# A nanobody against a DeoR-type helix-turn-helix protein

A loop proline stood out in this binding site, its ring offering a rigid, nonpolar surface beside strands rich in isoleucine, valine and leucine. The target was an HTH DeoR-type domain-containing protein from a Flavobacteriia bacterium, possibly represented by a single domain. All structures and binding effects described here were predicted by computation, not measured in a laboratory.

Target sequence: MYFLDKLNVLTQRLDAKYDVFKSKGRYLNERQKEIKEYLIINQPLKISDIAKRFENININTIKKDLQYMKKEQIIISVGKGKGTIYLIEKEK

Starting nanobody: EVQLVESGGGLVQAGGSLRLSCAASGSIFSVLAVGWYRQAPGKQRVVVASILGTETELYSNSVKGRFTISRDNAKNTVYLQMNSLKPEDTAVYYCWLFDESDKLYWGQGTQVTVSS

A model of the two together, with the target as the first chain:
């Protein structure tokens, strides 16, 4: 067994760990994890509901968090403007 | 004032089926999204199923393959067909409905009890 084979095994282990980390939502920062947990229990929510829960966070930051979480398919939105509701797309 | 009224709950033996209905009392705009959640005594509420837009159906993993959400847009009514019921499905089931005016409506709940 050559050292190149061991490097390939290590690369595959790192790729697998990365994939598991990614698929379990580990790309979320702590604030985004808190938003996700709040949605799991209280969905459907409007951005104003989320802003009330997270009073210390600038609303533009919350908007960026929601946009990112939507892009990552963690949440989904329905509606337009201020009345848009957000729901969890993946339960876990 | 619009209210959602759930019906169709009751007592059923494990393996049985129930169909829940949720109807709007009053006038609402076209329905954009609907859903069901449930809550057992002393536990957190749990999402069951949702319809988003025209075709997107979302189910929790615990009910996939057993429950089917549907709606009748002409009647502003939402249904939950529950098959192969288990005792862990015992809960109060609540519906919610979101219309094109961005109004969100909540139901009062209907009890489902599944005996072993």

Residues were numbered sequentially along each chain, without an antibody numbering scheme. Each step altered the nanobody's parent sequence, meaning the best design up to that point.

## CDR3 and its surroundings

The first step combined Phe98 to Trp with Asp102 to Thr, both in CDR3, after which predicted affinity was lower. Phe98 had rested against the target's Val78, Gly79, Gly83 and Ile85, while Asp102 had touched target Gly83 and hydrogen-bonded through its own backbone to target Lys46. The variant could not be placed reliably, and neither replacement could be blamed individually.

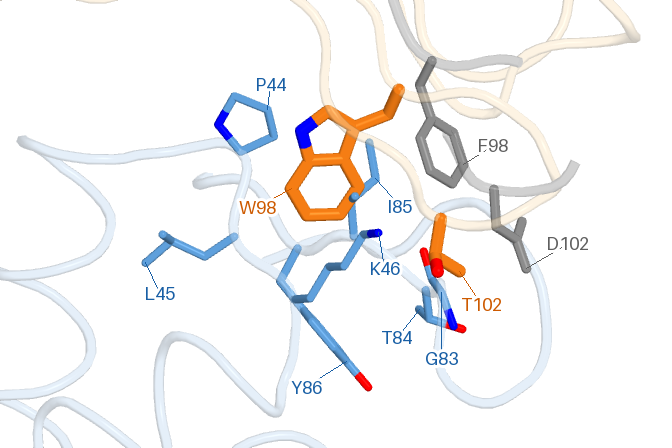
Phe98 to Trp and Asp102 to Thr, overlaid on the parent pose near target Lys46, Gly83 and Ile85, with old side chains gray, new ones orange and target residues blue. Dashes in these pictures mark polar contacts in a single prediction; some don't hold up in repeat predictions, and the text doesn't count them.

The Asp102 to Lys variant was likely to bind about as well as the parent sequence, which was retained. Lysine preserved the aspartate's contacts and added a hydrogen bond to the backbone of target Lys80, although binder Phe98 lost touch with target Gly79. Tolerance of the charge reversal suggested that a negative charge was unnecessary here.

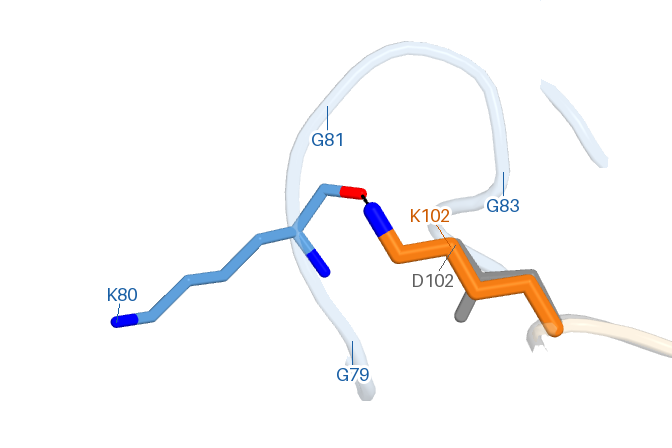
Asp102 to Lys beside target Gly79, Lys80 and Gly83.

Trp96 to Val, also in CDR3, was expected to weaken the complex. The indole had spanned the target's Pro44, Ile85 and Leu87. No dependable binding mode emerged for valine, which was probably too small to bridge that nonpolar surface.

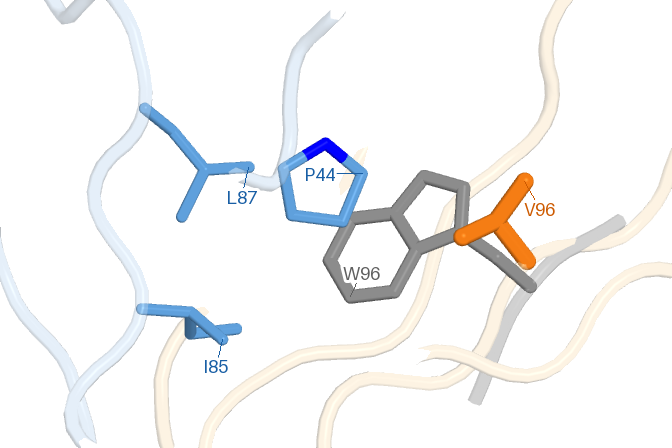
Trp96 to Val, overlaid near target Pro44, Ile85 and Leu87.

Leu32 to Ile in CDR1, together with Phe98 to Glu, was likely a setback. Leu32 had only grazed target Val78 and Gly79, and the variant's placement was uncertain. A carboxylate would plausibly be costly in the nonpolar seat of Phe98, but this step did not separate the replacements.

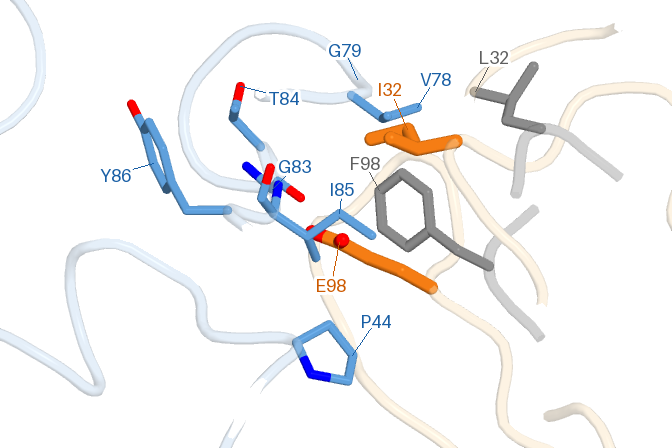
Leu32 to Ile and Phe98 to Glu, overlaid near target Val78, Gly79 and Ile85.

There was reason to expect that Asp102 to Phe made binding weaker. The model settled on no convincing arrangement, leaving the fate of the contacts with target Lys46 and Gly83 unknown. A rigid, nonpolar ring may have suited this glycine- and lysine-rich loop poorly.

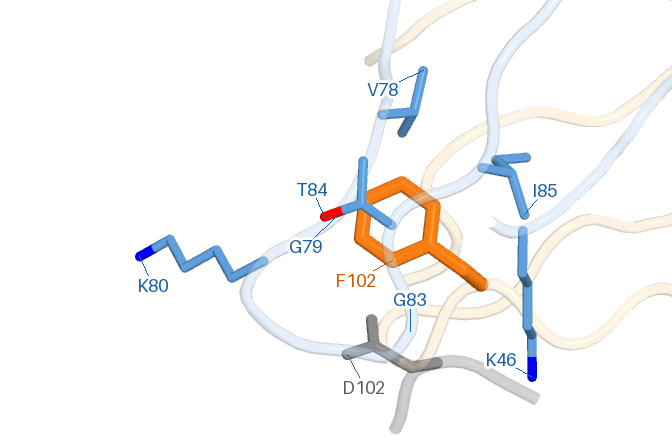
Asp102 to Phe, overlaid near target Lys46, Lys80 and Gly83.

## The target's strands and glycine-rich loop

Following Leu52 to Ile in CDR2, the nanobody was predicted to bind much more tightly, and this variant became the parent sequence. Leucine had contacted the target's Ile76, Val78 and Leu87, whereas isoleucine kept only Ile76 and Val78. The contacts did not explain the gain, although branching nearer the backbone may have improved the fit.

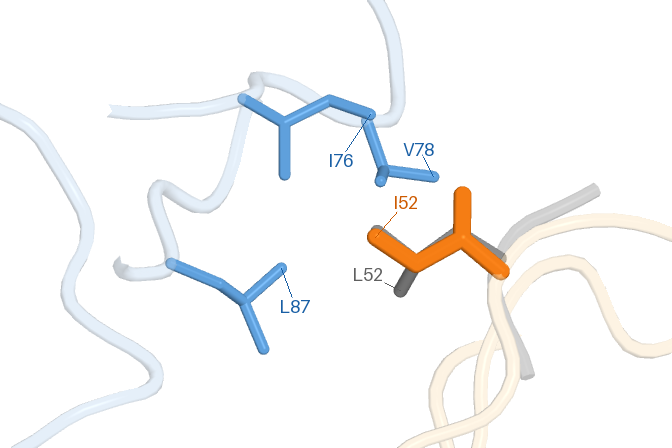
Leu52 to Ile against target Ile76, Val78 and Leu87.

After Phe98 to Tyr, computed affinity was lower. Tyrosine preserved the ring's packing against target Val78, Gly79 and Ile85 and added a hydrogen bond to the backbone of target Gly83. The decline had no evident cause, but it showed that an extra hydrogen bond need not help.

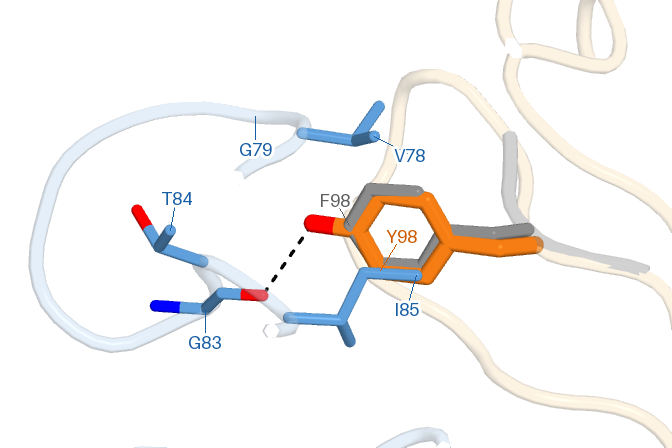
Phe98 to Tyr among target Val78, Gly79, Gly83 and Ile85.

The Asp102 to Gln variant was likely to bind far more avidly than the parent sequence and took its place. In that parent, aspartate had touched target Gly83 and hydrogen-bonded to the backbone of target Lys80. Glutamine kept these contacts, added packing against target Gly79 and Lys80, and restored the bond from its own backbone to target Lys46. Lysine had formed similar hydrogen bonds without benefit in an earlier parent, so the neutral amide's closer fit along the loop may have mattered more.

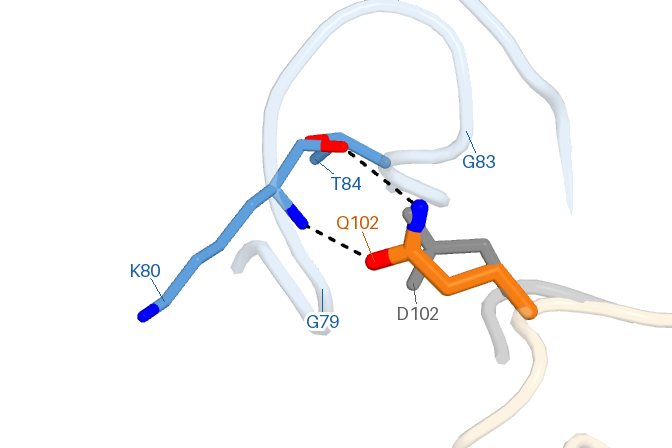
Asp102 to Gln along target Gly79, Lys80 and Gly83.

Phe98 to Tyr, repeated with Gln102 present, was expected to leave the complex about as stable, and was not adopted. Phenylalanine now contacted target Val78 and Ile85; tyrosine also reached target Gly79 and hydrogen-bonded to the backbones of target Val78 and Gly83. Binder Gln102 meanwhile lost its contact with Gly79, perhaps offsetting those gains.

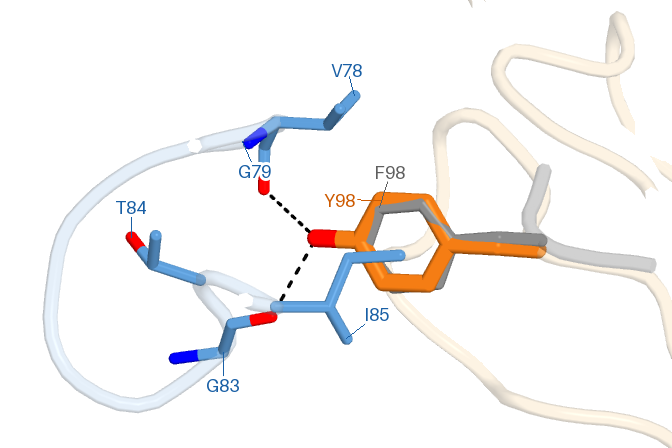
Phe98 to Tyr beside target Val78, Gly83 and Ile85.

## The proline patch and the adjoining strands

Trp96 to Tyr was likely a severe setback. Tyrosine still met target Pro44 but no longer reached Ile85 or Leu87. Contacts also disappeared between binder Arg45, Ile52 and Asn61 and target Gln43, Ile76 and Glu91, respectively. Aromatic character alone was apparently insufficient without the breadth of the indole.

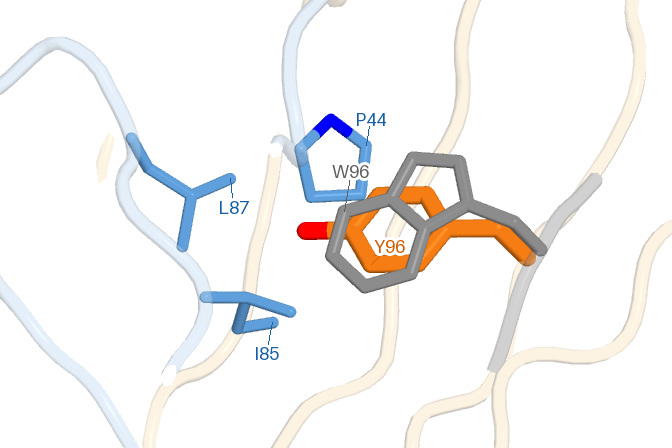
Trp96 to Tyr facing target Pro44, Ile85 and Leu87.

There was reason to expect that Leu104 to Tyr, in CDR3, made binding far weaker. Leucine had touched both Pro44 and Ile85 of the target, but tyrosine retained only Pro44. The binder's framework Arg45 also lost its packing against target Ile41 and Asn42 and its hydrogen bond to the Gln43 backbone, suggesting that the larger ring disturbed the neighboring interface.

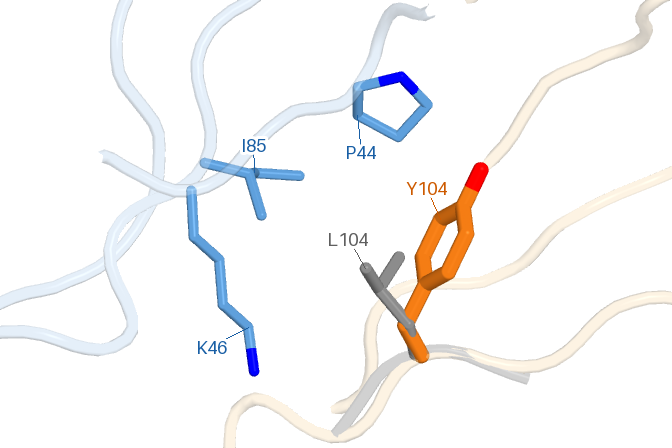
Leu104 to Tyr near target Pro44, Lys46 and Ile85.

Following Phe98 to Leu, the nanobody was predicted to bind much less tightly. Leucine still contacted target Val78 and Ile85, and binder Ile52 gained target Leu87, but binder Leu32 parted from Val78 and binder Arg45 from target Ile41. The flat ring may have set the seating of the whole binder in a way that leucine could not.

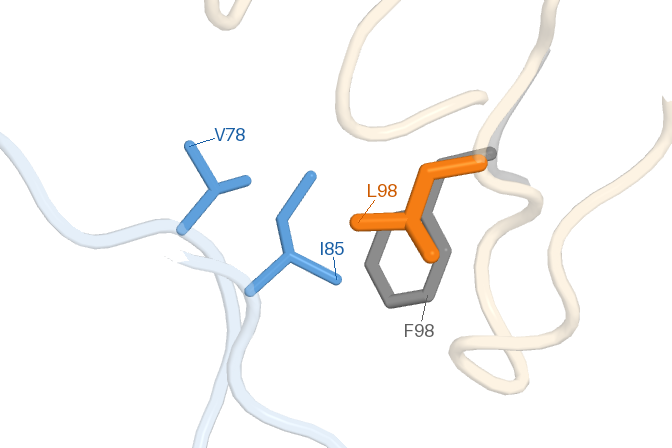
Phe98 to Leu beside target Val78 and Ile85, with the old binder overlaid on the new pose.

After Phe98 to Val, modelled affinity was far lower. The short side chain kept target Ile85 but lost Val78, which binder Ala33 touched instead. New hydrogen bonds elsewhere evidently did not compensate, as binder Arg45 again let go of target Ile41 and binder Asn61 lost a bond to target Glu91.

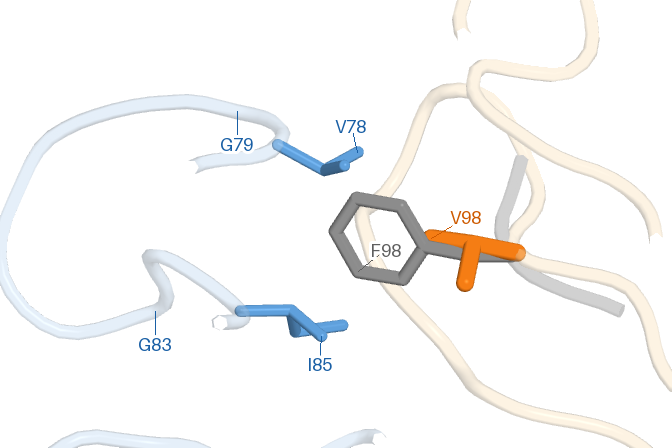
Phe98 to Val near target Val78 and Ile85.

The Ile52 to Glu variant was likely to bind far less avidly than the parent sequence. Glutamate still lay against target Ile76 and Val78, whose hydrocarbon side chains could offer its charge no partner, a probable source of the penalty. Binder Asn61 also lost its hydrogen bonding to target Glu91.

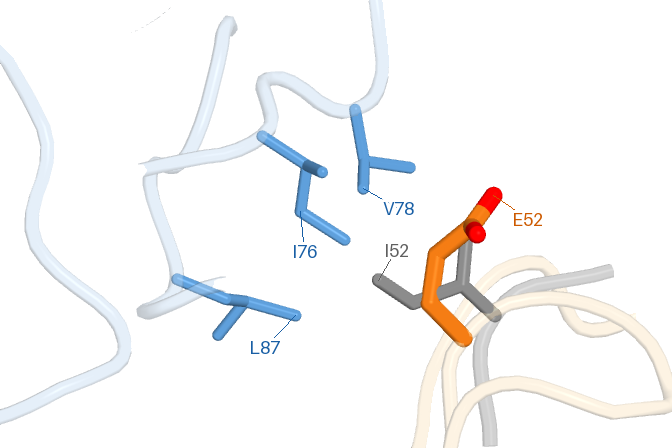
Ile52 to Glu against target Ile76, Val78 and Leu87.

## CDR1 and the neighboring CDR3 side chains

Leu32 to Lys with Phe98 to Tyr was expected to leave the complex essentially unchanged, and the parent sequence stayed. Lysine only brushed target Val78, against which leucine had packed, while tyrosine again bonded to the backbones of target Val78 and Gly83. Since tyrosine alone had been neutral in this parent, position 32 appeared to contribute little.

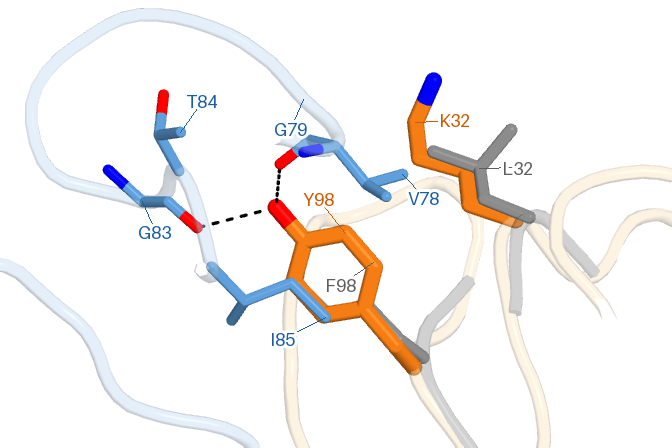
Leu32 to Lys and Phe98 to Tyr near target Val78, Gly83 and Ile85.

Leu104 to Ala was likely a major setback. Alanine kept no lasting contact with target Pro44 or Ile85, and binder Arg45 lost the same contacts as it had with Tyr104. With both a larger and a smaller residue disfavored, the position seemed to require a hydrophobic side chain of about leucine's size.

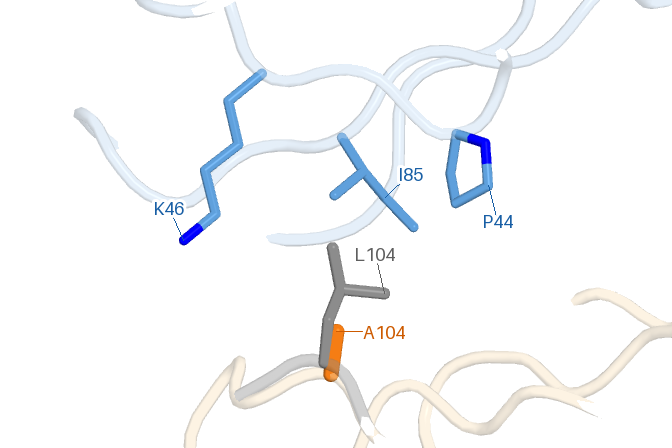
Leu104 to Ala near target Pro44 and Ile85.

There was reason to expect that Leu32 to Ile alone made binding neither stronger nor weaker, and it was not kept. Both isomers lay against target Val78. This tolerance pointed to Glu98 as the cause of the earlier paired setback, although the parent had since changed.

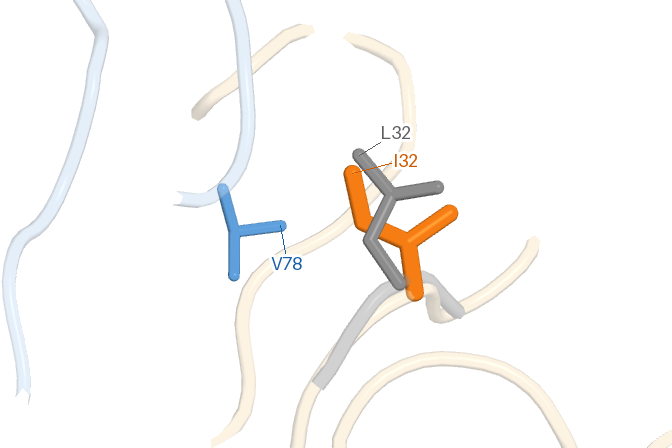
Leu32 to Ile beside target Val78.

Following Phe98 to Ile, the nanobody was predicted to bind much less tightly. Contact with target Val78 and Ile85 persisted, but binder Arg45 lost its hold on target Ile41 and Gln43, bonding instead to the Asn42 backbone. As with leucine and valine, hydrophobicity apparently could not substitute for the ring's shape.

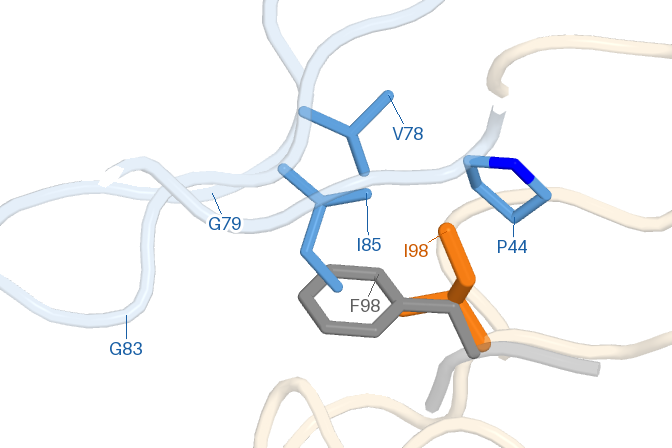
Phe98 to Ile near target Val78 and Ile85.

After Val34 to Ala in CDR1, combined with Phe98 to Tyr, predicted affinity was higher, and both replacements were kept. Neither valine nor alanine made sustained contact with the target. Tyrosine added packing against target Gly79, which binder Gln102 relinquished, and hydrogen bonds to the backbones of target Val78 and Gly83. Binder Ser50 gained a hydrogen bond to target Gln43, and binder Ile52 reached target Leu87. Because tyrosine alone had been neutral, Ala34 probably helped indirectly, perhaps by letting the loops settle, but it was never tested alone.

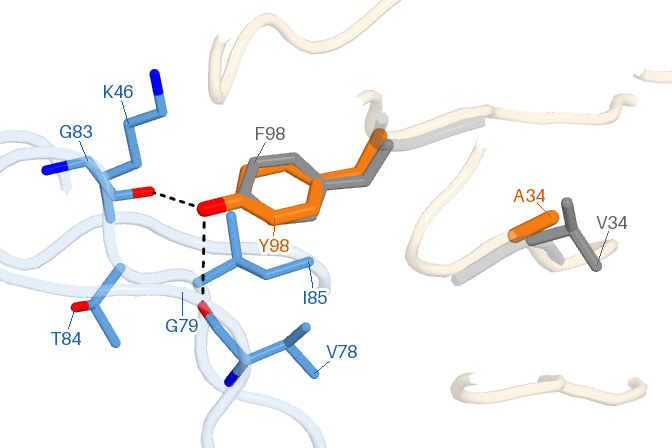
Val34 to Ala and Phe98 to Tyr near target Val78, Gly79, Gly83 and Ile85.

## What the predictions favored

The best design carried Ala34, Ile52, Tyr98 and Gln102. Its interface was modelled with confidence, and it was predicted to bind far better than the starting nanobody.

Final nanobody: EVQLVESGGGLVQAGGSLRLSCAASGSIFSVLAAGWYRQAPGKQRVVVASIIGTETELYSNSVKGRFTISRDNAKNTVYLQMNSLKPEDTAVYYCWLYDESQKLYWGQGTQVTVSS

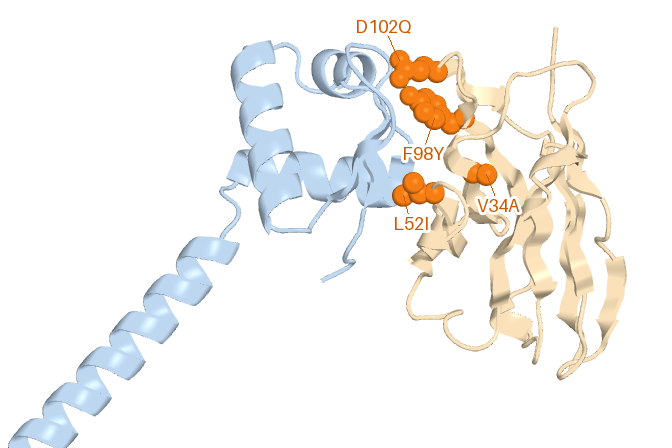
The final complex, with the target pale blue, the binder pale orange and the side chains that differ from the start as orange spheres.

The predictions favored closely fitted hydrophobic side chains over the target's Pro44 and strands. Binder Trp96 spanned target Pro44, Ile85 and Leu87, binder Leu104 covered Pro44 and Ile85, and binder Ile52 suited target Ile76 and Val78. Position 98 called for a six-membered aromatic ring against target Val78 and Ile85, with tyrosine coming out ahead only alongside Ala34. At position 102, the neutral, polar glutamine best matched the target's loop from Gly79 to Gly83. Binder Arg45 was never replaced, but its hold on target Ile41 to Gln43 slipped in many disfavored variants, whereas position 32 was permissive.

The predictions argued against smaller residues at 96, tyrosine or alanine at 104, aliphatic residues at 98, phenylalanine at 102 and a negative charge at 52. Added hydrogen bonds were not enough on their own, and the shape of the nonpolar contact appeared to matter more.